The target was the sulfur reduction protein DsrE from the Asgard group.

Target sequence: MTKLTVMIFEAPYGREKAYTALRFALTALTDGHEVTVILIQDGVYLAKNKQDPAEYPNTYEYLQMAIEEGLKIIVCGVCCQARGINKDELMDEAVIVGMHEIVDACGKSENTISF

Its site lay on two helical stretches, one running from Y19 to T30 and the other from E61 to E69. Together they offered nonpolar and aromatic side chains, two threonines, an arginine and several glutamates.

The starting design was a helical minibinder of 76 residues: NILKKIKEKLEELEEQAERMVRTGRGSRETIEKIKETLNKLRKILNKMEKSGSADKKTIKELKRLTLKIMVLLMNV

A model of the two together, with the target as the first chain:
């Protein structure tokens, strides 16, 4: 078991990087690693509540199930503010943090992978 | 009801796995892992239906196995 952080910079649905980042994070989680997902810039949209995409794989469903299996999600507060995203628009399990907390999460992990 | 939702998801995943096999997608190892995990999930569901009980630990195991299958399918 290792500690991994996965930083996701891009929004889901129509952009492959967010989907690939989730595939990496979820594969690590089900392989028995401790995984923290860090949502920054447009990646904050992954944590929006009540997503039901018509044409794309539902990344919200994946996140909800993964959280029950121990996935941790931290979300850049400044990035949310910049995009007009309020706390009540996010999943309850998404922890809004500042850059100090993001740096701390990366420093405590054995590897940080950015998408 | 949570068991109904899990059963519906299981059926969806079984159909996806069957289509993968018919179309020759996925490695033999991935297909075998998917089949093994589906079998475990089905056995647990059958056991719960026979006993008529759905305790929290068993439901958590069903959800864990469901996520594992979903991730394996992402990786084909």
């Amino acid at each position: 078991m290792t500690k991994l952080t996965v930083m996701i910079f891009e929004a889901p649905y129509g952009r492959e990087k967010a989907y690939t980042a989730l595939r990496f994070a979820l594969t690590a989680l089900t392989d028995g690693h401790e995984v923290t997902v860090i949502l920054i810039q447009d990646g904050v949209y992954l944590a929006k509540n009540k997503q039901d995409p018509a044409e794309y794989p539902n990344t919200y469903e994946y996140l909800q199930m993964a959280i029950e299996e121990g996935l941790k999600i931290i979300v850049c507060g400044v990035c949310c503010q910049a995009r007009g995203i309020n706390k009540d628009e996010l999943m309850d399990e998404a922890v809004i943090v500042g850059m100090h907390e993001i740096v701390d999460a990366c420093g405590k992990s054995e590897n940080t992978i950015s998408f | 009801n949570i068991l109904k939702k899990i059963k519906e998801k299981l059926e969806e995943l079984e159909e996806q796995a069957e289509r993968m096999v018919r179309t020759g997608r996925g490695s033999r190892e991935t297909i075998e892992k998917i089949k093994e995990t589906l079998n475990k999930l089905r056995k647990i569901l059958n056991k719960m239906e026979k006993s008529g009980s759905a305790d929290k630990k068993t439901i958590k195991e069903l959800k864990r196995l469901t996520l594992k299958i979903m991730v394996l399918l992402m990786n084909v």

It met the target mainly through helix 3, with a further salt bridge from binder K9 in helix 1 to target E61. Each variant was made from the running best, and all changes were to the binder. Structures and binding outcomes alike were computed, and none was checked by experiment.

## Variant 1: M74Q

Binder M74, in helix 3, rested against target Y19, R23 and Y62 and made a backbone hydrogen bond to R23. Against the running best, M74Q was predicted to leave a far poorer binder. The variant could not be placed reliably on the target. Glutamine is about as long as methionine, so its polar amide was probably the difficulty between two tyrosine rings. The starting design stayed the running best.

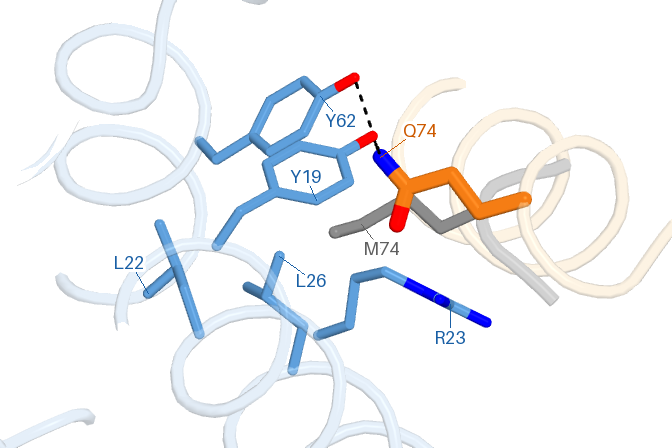
M74Q, with the old side chain in gray, the new one in orange and target Y19, L22, R23, L26 and Y62 in blue. These views use one predicted model apiece and draw its polar contacts as dashes; the text counts only contacts that most of the models share.

## Variant 2: M70R

One turn earlier in helix 3, binder M70 touched target E61, Y62 and M65. For M70R, predicted binding was much lower, and no dependable complex emerged. Arginine might have paired with target E61, but burying a charge against the tyrosine and methionine likely cost more than that could repay. The change was dropped.

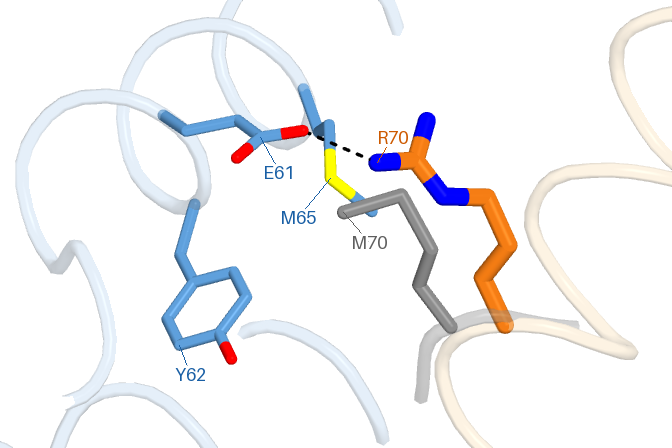
M70R beside target E61, Y62 and M65.

## Variant 3: L67F

Binder L67, in helix 3, sat among target T30, M65, A66 and E69. Variant L67F had higher modelled affinity than the running best. Phenylalanine kept those neighbors and also reached target L26 and L29, although binder M70 lost touch with target E61. The larger ring seemed to fill nonpolar space that leucine had left open between the target helices. L67F was carried forward.

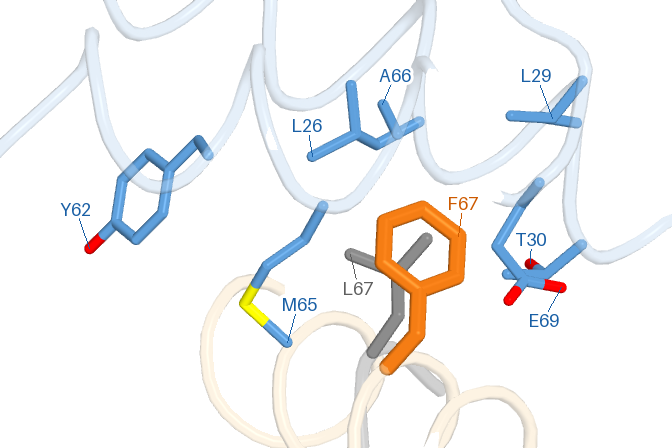
L67F among target L26, L29, T30, Y62, M65, A66 and E69.

## Variant 4: M74Q

M74Q came up again, now alongside F67, with binder M74 still lying against target Y19, R23 and Y62. It seemed to leave predicted affinity far lower. Once more no credible binding arrangement was found, suggesting that the added packing at F67 could not offset a polar residue here. Methionine stayed.

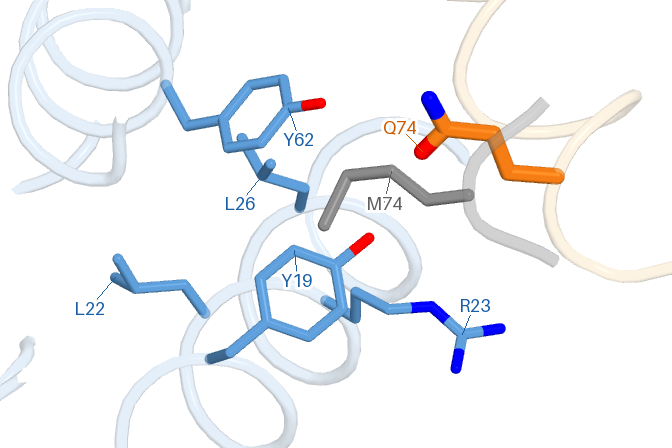
M74Q with target Y19, L22, R23, L26 and Y62.

## Variant 5: K63I+N75H

In helix 3, binder K63 formed a salt bridge with target E68, while binder N75 hydrogen-bonded to target R23 and T27 and leaned on R23. Computed affinity after K63I+N75H stood below that of the running best. The binder shifted, with isoleucine only grazing target M65 and E69 and histidine making a backbone hydrogen bond to target Y19. Losing polar anchors at both ends of the contact strip probably hurt, though neither change was tested alone. Neither was kept.

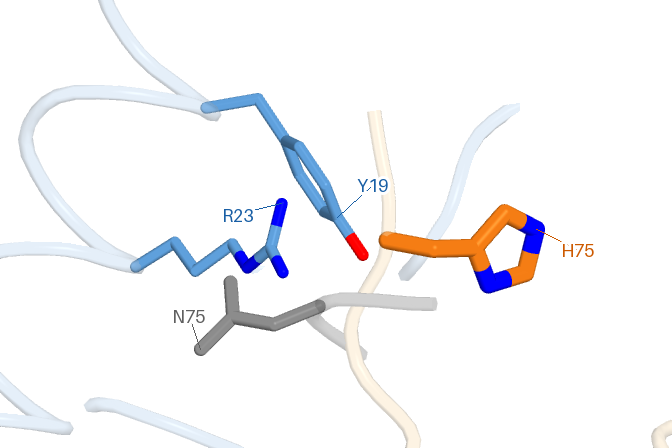
N75H near target Y19 and R23, with the old binder laid onto the new pose.

## Variant 6: V71Y

Binder V71, in helix 3, nestled against target L26, T27 and T30. Binding after V71Y was sharply reduced, according to the prediction. The variant had no trustworthy position on the target. Tyrosine was likely too bulky for a spot where the helices approached closely, and valine was retained.

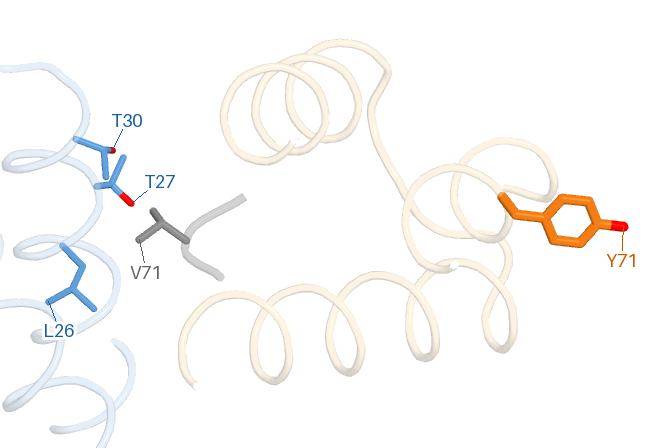
V71Y by target L26, T27 and T30, with the variant laid onto the earlier design's pose.

## Variant 7: E18R

Binder E18, in helix 1, had no lasting contact with the target. Against the running best, E18R was predicted to give a better binder. The arginine made no lasting contact either, but the interface changed elsewhere. In helix 2, binder K35 gained a hydrogen bond to target Y62, and binder R42 settled against target M65 and formed a salt bridge with E68. Binder K9 lost its bridge to target E61, and binder M70 and N75 lost their packing against target Y62 and R23, respectively. The charge reversal may have acted indirectly, but the contacts did not show how. E18R was carried forward.

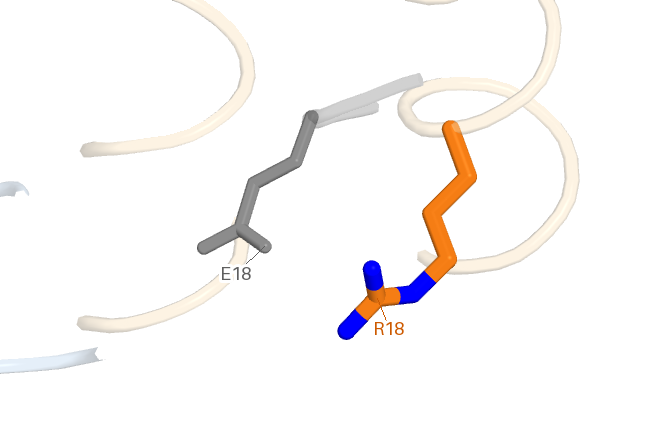
E18R, with the old binder laid onto the new pose and no target residue close enough to draw.

## Variant 8: R19E+T66I

Neither binder R19 in helix 1 nor binder T66 in helix 3 consistently touched the target in the running best. For R19E+T66I, predicted binding held about steady. The replacements did not engage the target either, which probably explained the lack of effect. Both were dropped.

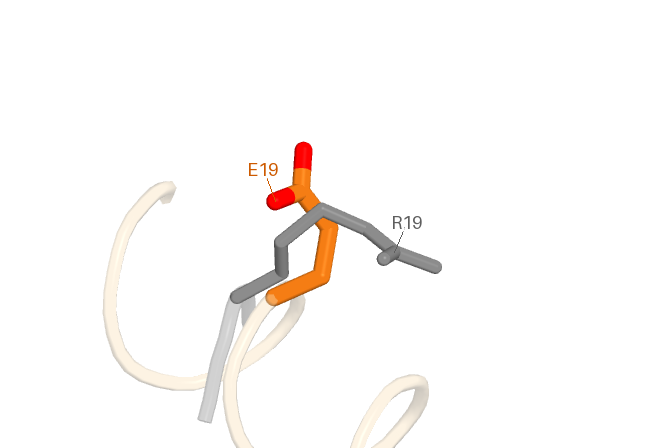
R19E, with no target residue near enough to be shown.

## Variant 9: A54G

Binder A54 lay in a loop and had no regular partner on the target. Variant A54G showed a computed affinity similar to that of the running best. Glycine likewise found no partner, and any added loop flexibility appeared to matter little. Alanine stayed.

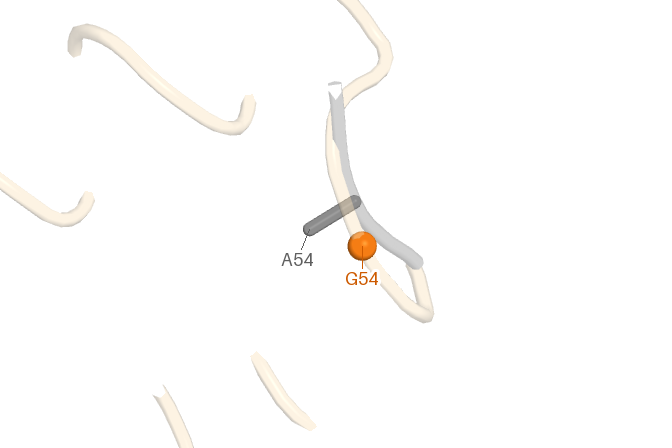
A54G, with no target residue within drawing distance.

## Variant 10: V71H

Binder V71 was still tucked against target L26, T27 and T30. V71H appeared to leave modelled affinity much lower. Histidine touched target L26 and T27 and hydrogen-bonded to T27, but lost T30. Binder K35 gained a salt bridge to target E61 and binder R42 pressed on target E68, while binder E32 came close to the like charge of target E61. The binder also lost the salt bridge from K63, the packing from R64 and the backbone hydrogen bond from M74. As with tyrosine, a larger, more polar ring probably fitted this tight spot badly. The change was dropped.

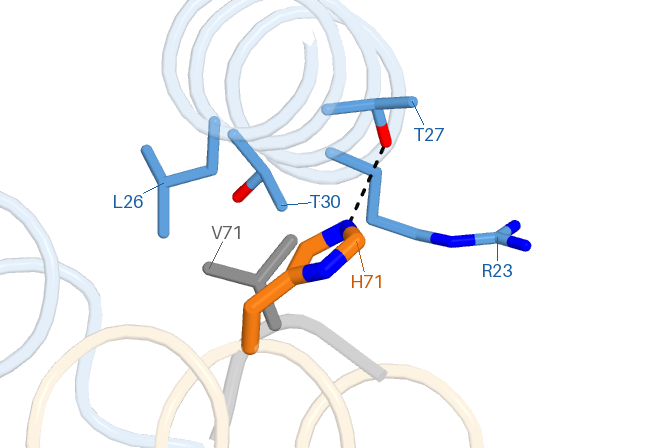
V71H against target R23, L26, T27 and T30.

## Variant 11: R42K+M70L

Binder R42 and M70 both lay against target M65, and R42 also paired with target E68. Predicted affinity after R42K+M70L fell below that of the running best. Lysine kept the salt bridge but not the packing, leucine still touched target M65, and binder K63 lost its bridge to target E68. Lysine's smaller surface or leucine's branched shape could have been responsible. Neither change was carried forward.

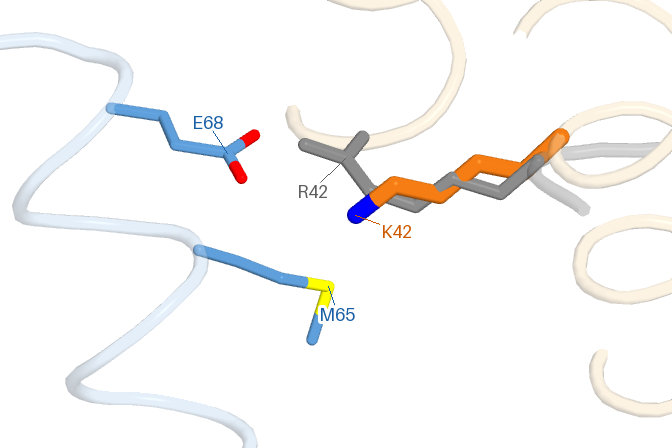
R42K next to target M65 and E68.

## Variant 12: R64H+M74W

Binder R64, in helix 3, lay along target E69 and formed a salt bridge with it. Binder M74 here touched target Y19, L22, R23, L26 and Y62, with a backbone hydrogen bond to R23. Against the running best, R64H+M74W was predicted to make a poorer binder. Histidine stayed against target E69 but traded the salt bridge for a hydrogen bond. Tryptophan kept methionine's neighbors and hydrogen-bonded to target Y19 instead of R23. Target Y62 regained contact with binder M70 but lost its bond to binder K35. The contacts gave no clear explanation, though tryptophan may have crowded its surroundings. Both changes were dropped.

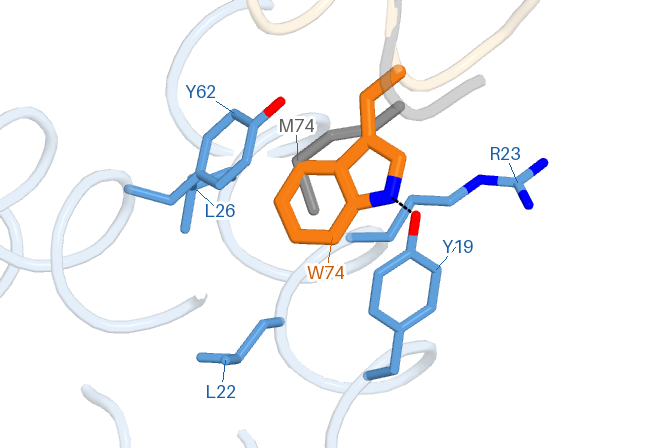
M74W among target Y19, L22, R23, L26 and Y62.

## Variant 13: R64S+M70F

Binder R64 still held target E69 through packing and a salt bridge, and binder M70 touched only target M65. For R64S+M70F, expected binding was higher. Serine hydrogen-bonded to target E69, and phenylalanine covered both target Y62 and M65. Binder N75 again leaned on target R23, while binder K35 lost its hydrogen bond and binder M74 lost both target L22 and its backbone bond to target R23. Aromatic packing against the tyrosine was a plausible source of the gain, but serine's share could not be separated. Both changes were carried forward.

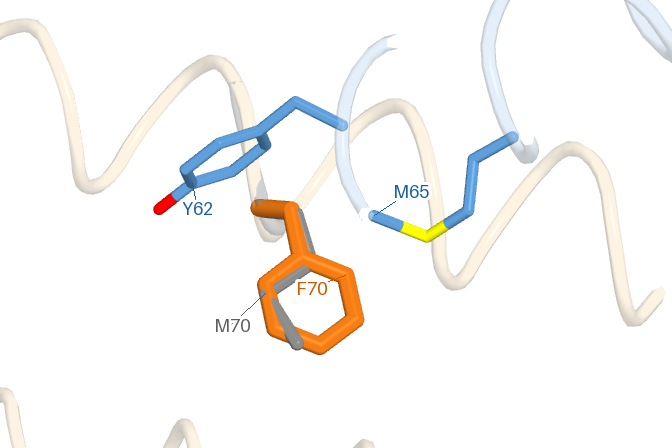
M70F beside target Y62 and M65.

## Variant 14: K4R+N39R

Binder K4 in helix 1 and N39 in helix 2 both lacked persistent target contacts. Variant K4R+N39R had higher predicted affinity than the running best. Binder R4 stayed out of the interface, whereas R39 lay against target E61 and formed a salt bridge with it. Binder K35 also recovered its hydrogen bond to target Y62. A long cation reaching an unpaired glutamate was a likely reason, although N39R was not tested alone. Both changes joined the running best.

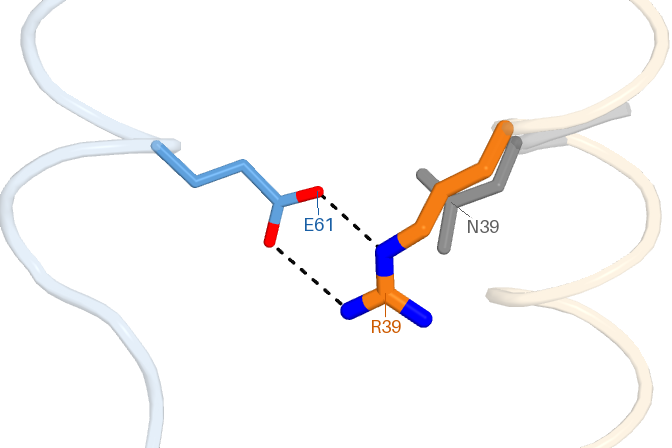
N39R with target E61.

## Variant 15: R42V

Binder R42 stretched across target M65 to its salt bridge with target E68. R42V seemed to leave computed affinity lower. Valine made no stable contact with the target, presumably being too short to reach the methionine and having no charge to offer the glutamate. Arginine was retained.

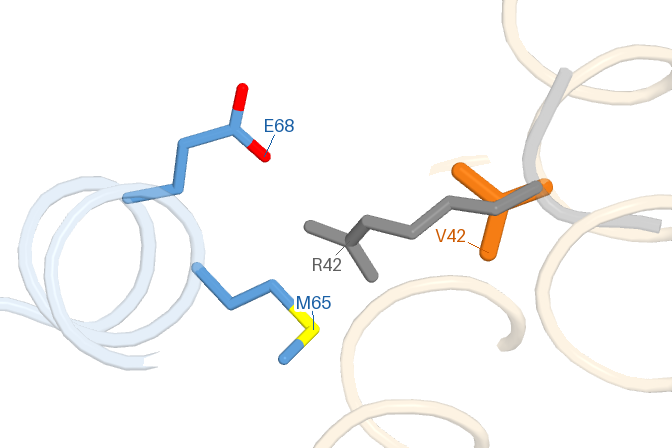
R42V near target M65 and E68.

## Variant 16: R42Y+F67K

Binder R42 engaged target M65 and E68, and binder F67 sat among target L26, L29, T30, M65, A66 and E69. Binding after R42Y+F67K was, as modelled, greatly reduced. No reliable complex was obtained. Lysine would have put a charge into a largely nonpolar pocket, and tyrosine could not have kept the salt bridge, so either or both may have contributed. Neither was kept.

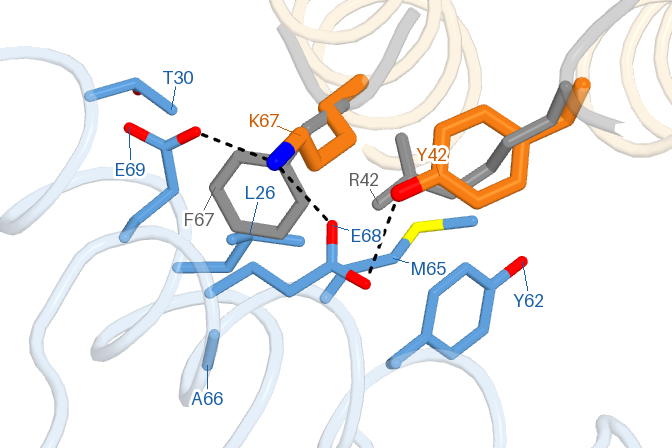
R42Y+F67K with target L26, T30, Y62, M65, A66, E68 and E69.

## The final design

The overall best was variant 14, which carried K4R+E18R+N39R+R64S+L67F+M70F. It was predicted to bind far better than the starting design, and its interface was modelled with confidence.

Final sequence: NILRKIKEKLEELEEQARRMVRTGRGSRETIEKIKETLRKLRKILNKMEKSGSADKKTIKELKSLTFKIFVLLMNV

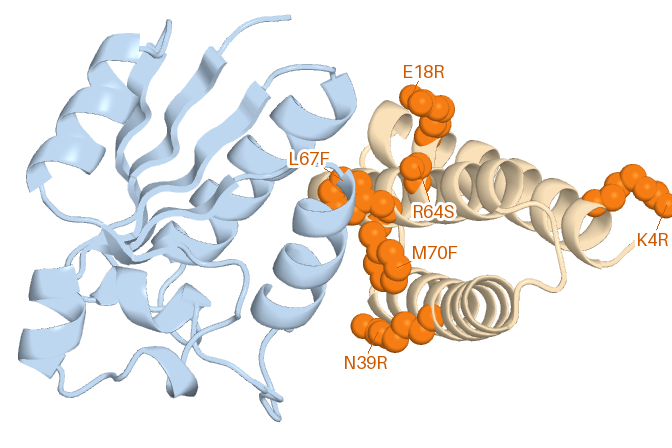
The final complex, with the target in pale blue, the binder in pale orange and side chains that differ from the start as orange spheres.

## What the predictions favored

The predictions favored a nonpolar strip on binder helix 3, sized position by position. Phenylalanine suited position 67, where it reached target L26 and L29, and position 70 beside target Y62 and M65, though the latter was tested only together with R64S. Position 71 did best with compact valine against target L26, T27 and T30, and position 74 with flexible methionine between target Y19, R23 and Y62.

Around that strip, they favored long, positive side chains facing the target's glutamates: binder R39 for target E61, and binder R42 and K63 for target E68. Only R42 was probed on its own. Hydrogen bonds completed the rim, from binder K35 to target Y62, binder S64 to target E69, and binder N75 to target R23 and T27. Arginine was also preferred at binder position 18, despite making no direct contact.

The clearest things to avoid in the binder were arginine at 70, glutamine at 74, bulky polar rings at 71 and a short, uncharged residue at 42. Paired changes also cast doubt on lysine at 67, tryptophan at 74 and the removal of the polar anchors at 63 and 75.